A tyrosine, lying on a strand that is free to pair with a partner, is the landmark of this site on SepF, a cell division protein from an unclassified Methanobrevibacter. The binder is a 65-residue minibinder with two helices and a short strand.

Target sequence: MITPEQSFYEIVLIRPKTLDDINYMVDQILEEKNPIIVDLSFLEKESEANFKLAGDKIRQMRTKYGAQALLLTRSEDKNLIILSPRKVKLVNKG

Starting binder: MSDEEMVELIVEFLKRRGLLEPDASGADERRVRRAARRLVRNFLEIARELGLEDASIRLKEVRRR

All structures here are computed, and each effect reflects how a model rates the predicted interface, with nothing measured.

At the start, binder residues 56 to 62 run along target S7 to L13, joining the sheet through backbone hydrogen bonds. The first helix and its following loop cover target L13, I37 and L80, while the second helix reaches from target L72 past P35 to Y9 and the loop at P85. Every swap is in the binder, and each mutant is built on and compared with the baseline, the best design so far.

## Positions 13 and 32

With F13->M/V32->I, the complex is predicted to form less readily. In the baseline, F13 of the first helix rests on target L13, and V32 of the second on target L72. The mutant cannot be placed with confidence. Both swaps stay hydrophobic, so shape may be the issue, either the missing ring or the extra carbon, but we cannot separate them.

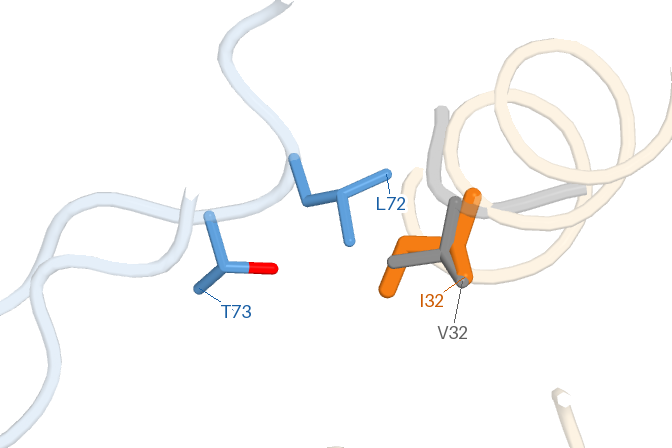
V32->I beside target L72 and T73, with the old side chain gray, the new one orange and target residues blue. Throughout, dashed lines are the polar contacts of just the one model drawn; the text counts only contacts that most of the models share.

## Position 58

Predicted affinity for R58->W is compromised. R58 sits mid-strand, its backbone bonded to target Y9 and I11, and with tryptophan there is no reliable pose. Tryptophan could make the same backbone bonds, which points to the side chain: a rigid, neutral ring probably suits the neighborhood of target E10 less than a flexible positive charge does.

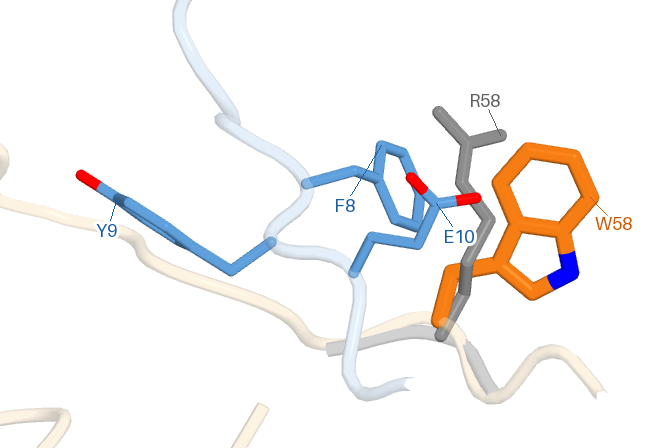
R58->W with target F8, Y9 and E10.

## Positions 31 and 58

For R31->I/R58->K, we'd expect binding on par with the baseline's. Position 31, on the second helix, only grazes target L71 and L72 with either side chain. K58 keeps the strand pairing and packs against target F8, and binder I46 picks up target V88. Lysine seems a fair substitute, being long and positive too, but neither swap is kept.

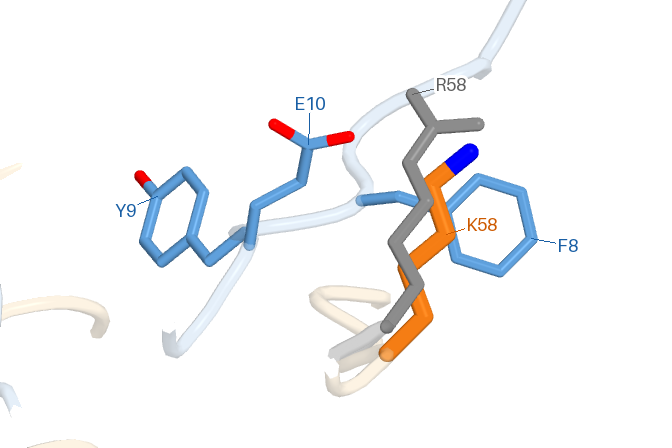
R58->K with target F8, Y9 and E10.

## Position 51

As a result of G51->H, predicted affinity holds. G51 lies in the loop between the second helix and the strand and has no lasting contact with the target, which may explain the indifference. The mutant's pose is uncertain, though, so this is weak evidence of tolerance. Glycine stays.

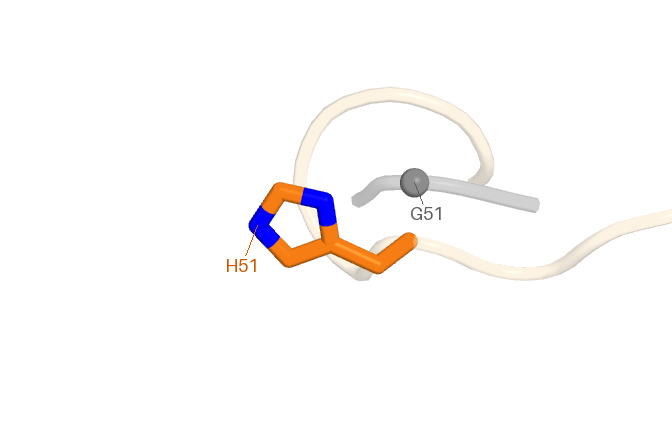
G51->H, with no target residue near enough to draw.

## Positions 55 and 61

If we introduce A55->E/E61->I, the model gives looser binding. These residues flank the paired stretch, A55 brushing target S7 and E61 lying against target L13. Isoleucine looks like a natural partner for leucine, yet no dependable pose emerges. The contacts do not tell us whether the fault lies there or with the new charge at 55.

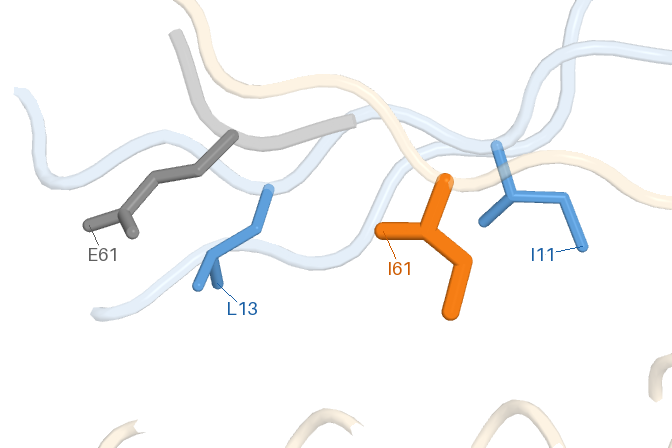
E61->I near target I11 and L13, with the mutant laid onto the earlier design's pose.

## Positions 42 and 60

If the binder undergoes N42->R/K60->L, its complex should form less readily, by the prediction. N42, on the second helix, hydrogen bonds to target S84 and the backbone of P85, while K60 pairs through its backbone with target I11 and L13. The mutant's placement is unresolved. Arginine may be too long for asparagine's close-range bonds, and it adds positive charge near target R86 and K87, but the strand swap could matter as well.

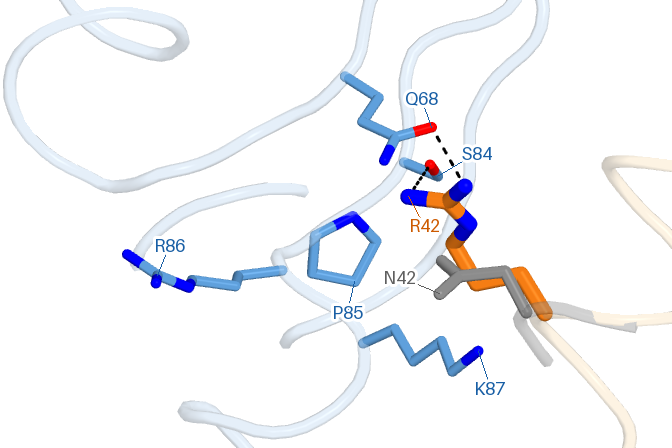
N42->R with target Q68, S84, P85, R86 and K87.

## Positions 43 and 56

Computed affinity for F43->L/S56->G is improved. F43, on the second helix, packs on target Y9 alone. L43 keeps that contact, adds target P35 and P85, and hydrogen bonds to Y9 through its backbone, while binder L39 gains target S84. On the strand, G56 gives up serine's packing on target F8 but still pairs with S7 and Y9. The smaller leucine may let the helix settle closer, although the credit belongs to the pair. Both swaps enter the baseline.

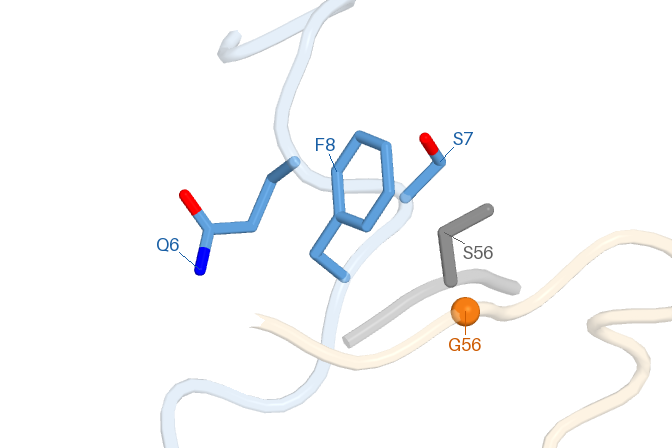
S56->G with target Q6, S7 and F8.

## Position 17

For R17->A, we'd expect weaker binding than the baseline's. R17, late in the first helix, makes only glancing contact with target L13, yet the alanine mutant has no trustworthy pose. So small a contact hardly explains the result. The arginine may support the binder's own fold or contribute through its charge.

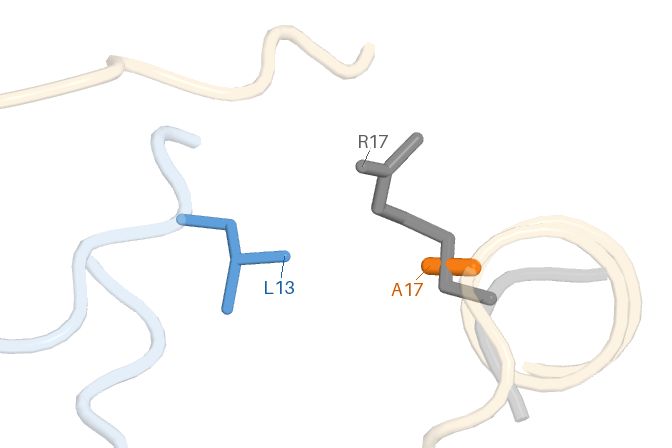
R17->A beside target L13.

## Positions 58 and 61

As a result of R58->W/E61->Q, predicted affinity drops sharply. In this baseline R58 packs on target F8 as well as pairing with the strand, and E61 still lies on target L13. The model finds no convincing arrangement for the mutant. Tryptophan has already cost something on its own, so it is the likelier cause, and we learn little about glutamine.

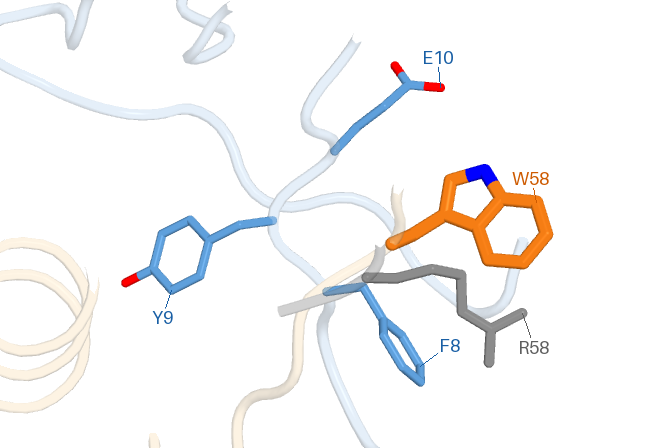
R58->W, from the double mutant, with target F8, Y9 and E10.

## Positions 39 and 58

If we introduce L39->M/R58->E, we see much looser binding in the model. L39 reaches from the second helix to target P35, I82 and S84, and R58 lies along target F8 to I11. Neither replacement can be located reliably. Glutamate would bring a negative charge toward target E10, a plausible repulsion, and methionine may fill the leucine's niche less well.

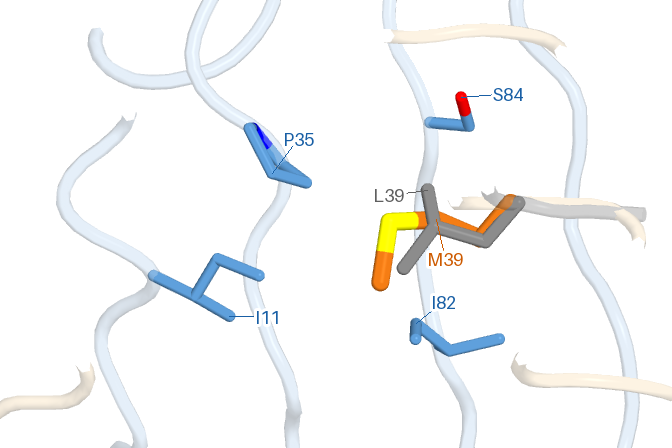
L39->M with target I11, P35, I82 and S84.

## Positions 57 and 64

With I57->W/R64->Y, the complex is predicted to form far less readily. I57, on the strand, packs against target I11, and R64, in the tail, forms a salt bridge with target D21. The mutant has no well-defined pose. Tryptophan may crowd the space beside I11, and tyrosine cannot supply the charge for that bridge, so either could be responsible.

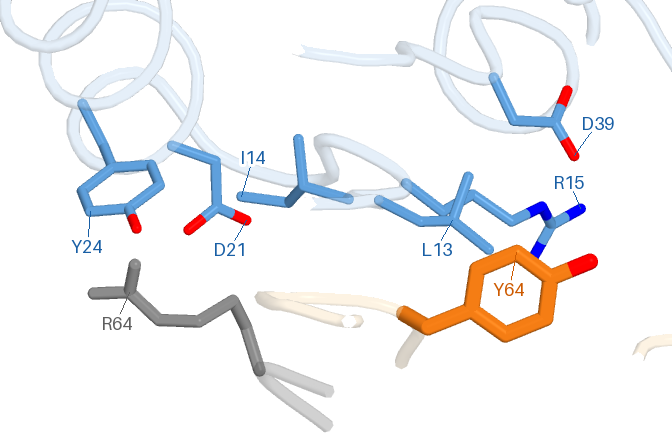
R64->Y near target R15, D21 and Y24, with the mutant laid onto the earlier design's pose.

## Position 58 again

Predicted affinity for R58->A is severely compromised. Arginine's packing on target F8 and its pairing with Y9 and I11 give way to an uncertain pose. This single swap is instructive because alanine adds neither bulk nor repulsion. Arginine evidently contributes something itself, probably a long stem against F8 and a positive charge near target E10, both of which lysine also offers.

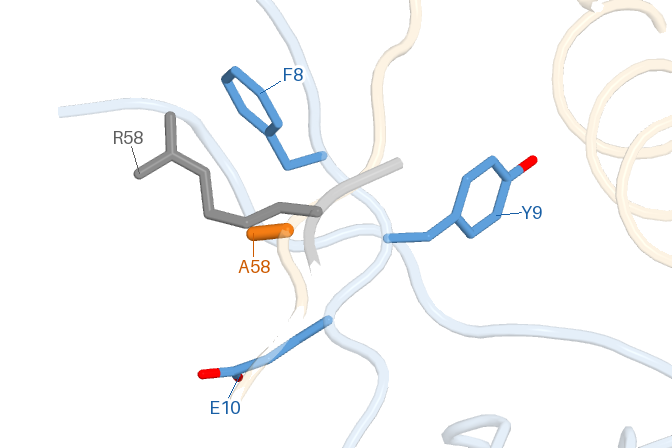
R58->A with target F8, Y9 and E10.

## Position 47

For A47->K, we'd expect binding to be weaker than the baseline's. A47, near the end of the second helix, just reaches target Y9, whereas lysine packs against it. Binder L43 gains target I11 and binder E49 gains target K89, but the hydrogen bond from the L43 backbone to Y9 disappears. The longer side chain may shift the helix against the tyrosine, so that added contact comes with a poorer fit.

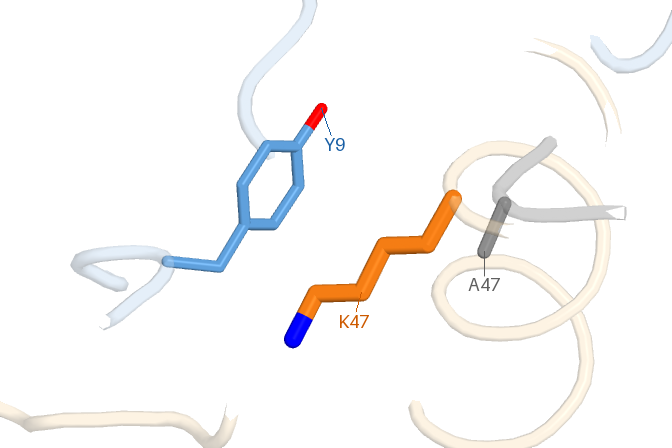
A47->K beside target Y9.

## Positions 42 and 57

As a result of N42->R/I57->Y, computed affinity falls steeply. Baseline N42 bonds to target S84 and P85 and leans on K87, while I57 sits against target I11. Again the binder cannot be positioned with confidence. Arginine at 42 and an aromatic ring at 57 have each now appeared in two losing mutants, but never alone, so both remain only suspects.

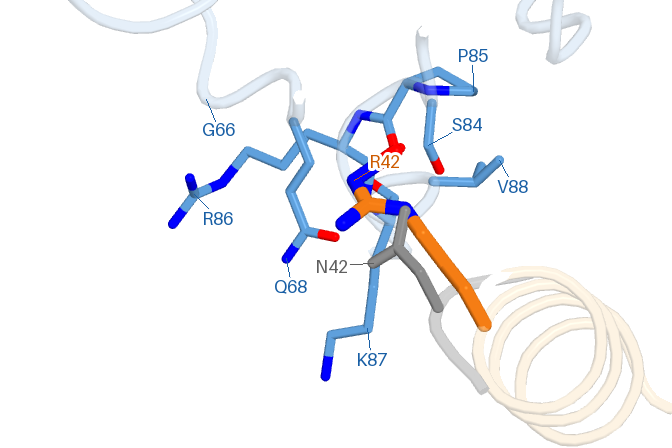
N42->R with target Q68, S84 and the P85 to V88 loop.

## Position 46

If we introduce I46->N, the model gives tighter binding. I46, on the second helix, only skims target Y9, P85 and R86. Asparagine hydrogen bonds to Y9 and to the backbone of target V88, and packs on V88 too. Binder L43 also reaches V88, and binder L52 reaches target L90. In exchange, binder N42 lets go of target P85 and K87, and binder L39 of target S84. A short amide seems to satisfy polar groups that isoleucine cannot, and N46 joins the baseline.

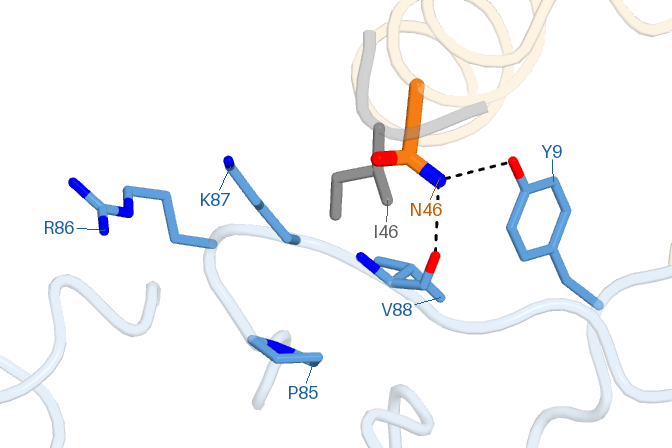
I46->N with target Y9, P85, R86, K87 and V88.

## Position 59

If the binder undergoes L59->H, we predict that its complex forms much less readily. L59 projects from the strand onto target I11, with target I37 nearby. With histidine, no credible pose remains. A polar ring is probably a poor match for this aliphatic patch, where it would shed water without finding a hydrogen bond partner.

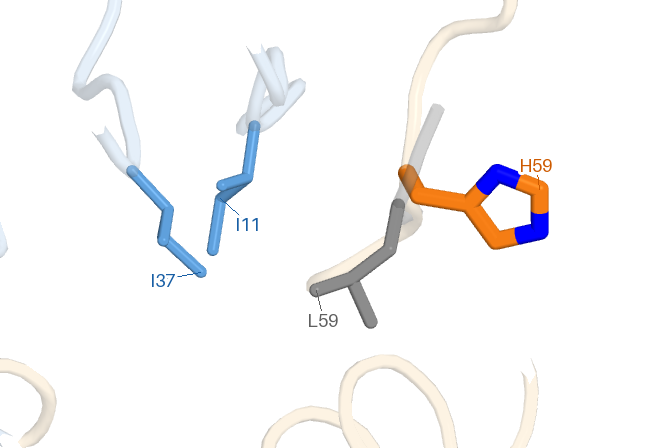
L59->H with target I11 and I37.

## Positions 52 and 61

Modelled affinity for L52->R/E61->D is improved. In the loop before the strand, R52 retains leucine's packing on target L90 and adds a hydrogen bond to target S7, as suits a long stem with a polar tip. D61 lies on target L13 just as glutamate does. Binder A55 gains target L90 and binder R63 gains target L13 and I14, while binder K60 loses target E10. The new bond is an attractive explanation, but neither swap is isolated. Both are carried forward.

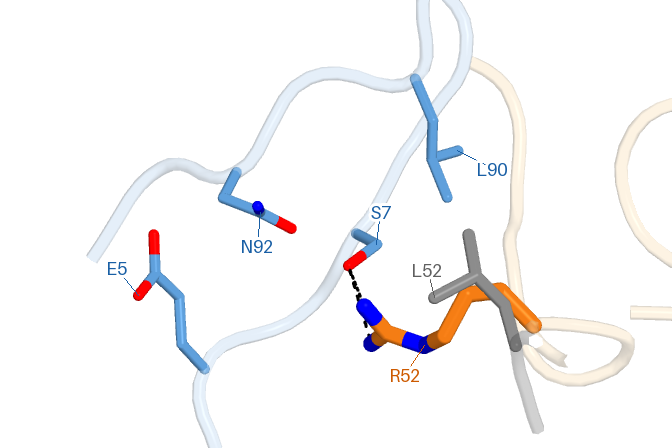
L52->R with target E5, S7, L90 and N92.

## Positions 19 and 58

For L19->A/R58->E, we'd expect far weaker binding than the baseline's. L19, in the loop after the first helix, covers target L13, K78 and L80, and alanine trades all that for a backbone hydrogen bond to target T73. E58 keeps the strand pairing but loses target F8 and sits close to the like charge of target E10.

Elsewhere, binder N42 switches from target Q68 to S84 and P85, binder L14 gains target L72, and binder I10 and L43 lose target I11 and V88 respectively. Repulsion fits the other results at 58, though the lost leucine may add to the damage.

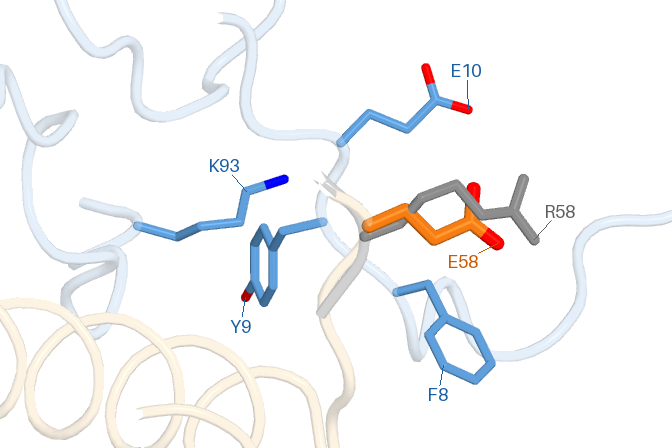
R58->E with target F8, Y9, E10 and K93.

## Positions 19 and 21

As a result of L19->M/E21->K, predicted affinity decreases. M19 keeps target K78 and L80 but exchanges L13 for D39, a less suitable neighbor for a hydrophobic side chain. In the same loop, E21 grazes target K78, whereas K21 makes no persistent contact and may forfeit a weak attraction. Binder A55 also loses target L90, and binder V62 loses target I14. Either swap could account for the loss, and neither is kept.

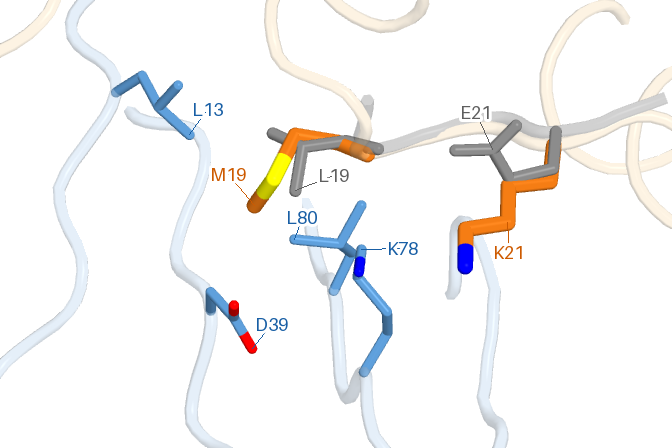
L19->M/E21->K with target L13, D39, K78 and L80.

## What the target asks of a binder

The best design carries F43->L/S56->G/I46->N/L52->R/E61->D. It is predicted to bind far better than the starting design, with a confidently modelled interface.

Final binder: MSDEEMVELIVEFLKRRGLLEPDASGADERRVRRAARRLVRNLLENARELGREDAGIRLKDVRRR

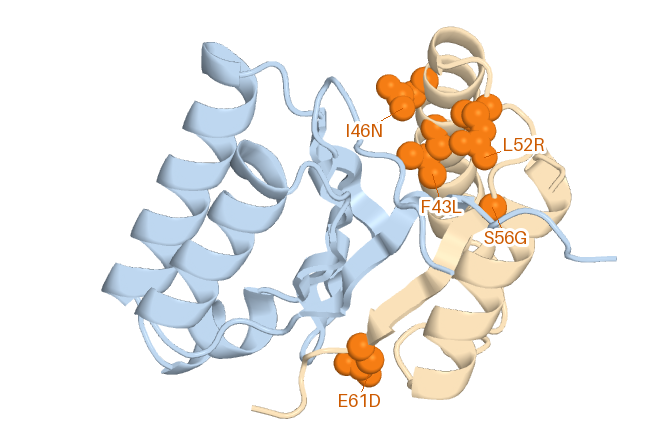
The final complex, with the target pale blue, the binder pale orange and the side chains that differ from the start as orange spheres.

The predictions favor a binder whose residues 56 to 62 pair with target S7 to L13. On that strand they favor aliphatic side chains at 57 and 59 against target I11, and a long positive one at 58, by target F8 and E10. The hydrophobic cover from binder F13, L14, L19, V32 and L39, over target L13, I37, L80, L72, P35 and I82, is best retained, although the swaps made there always come in pairs. Binder R17 is worth keeping despite its slight contact, as is a positive tail near target D21, where R65 makes the final salt bridge.

Around target Y9, the models prefer modest side chains: leucine at 43, alanine at 47, and asparagine at 46 to link the tyrosine with the backbone of target V88. Asparagine also serves at 42, and arginine at 52 can touch both target S7 and L90.

The clearest things to avoid, by these predictions, are tryptophan or alanine at 58, histidine at 59 and lysine at 47. Glutamate at 58, aromatic rings at 57 and arginine at 42 also look unfavorable, on the less direct evidence of double mutants.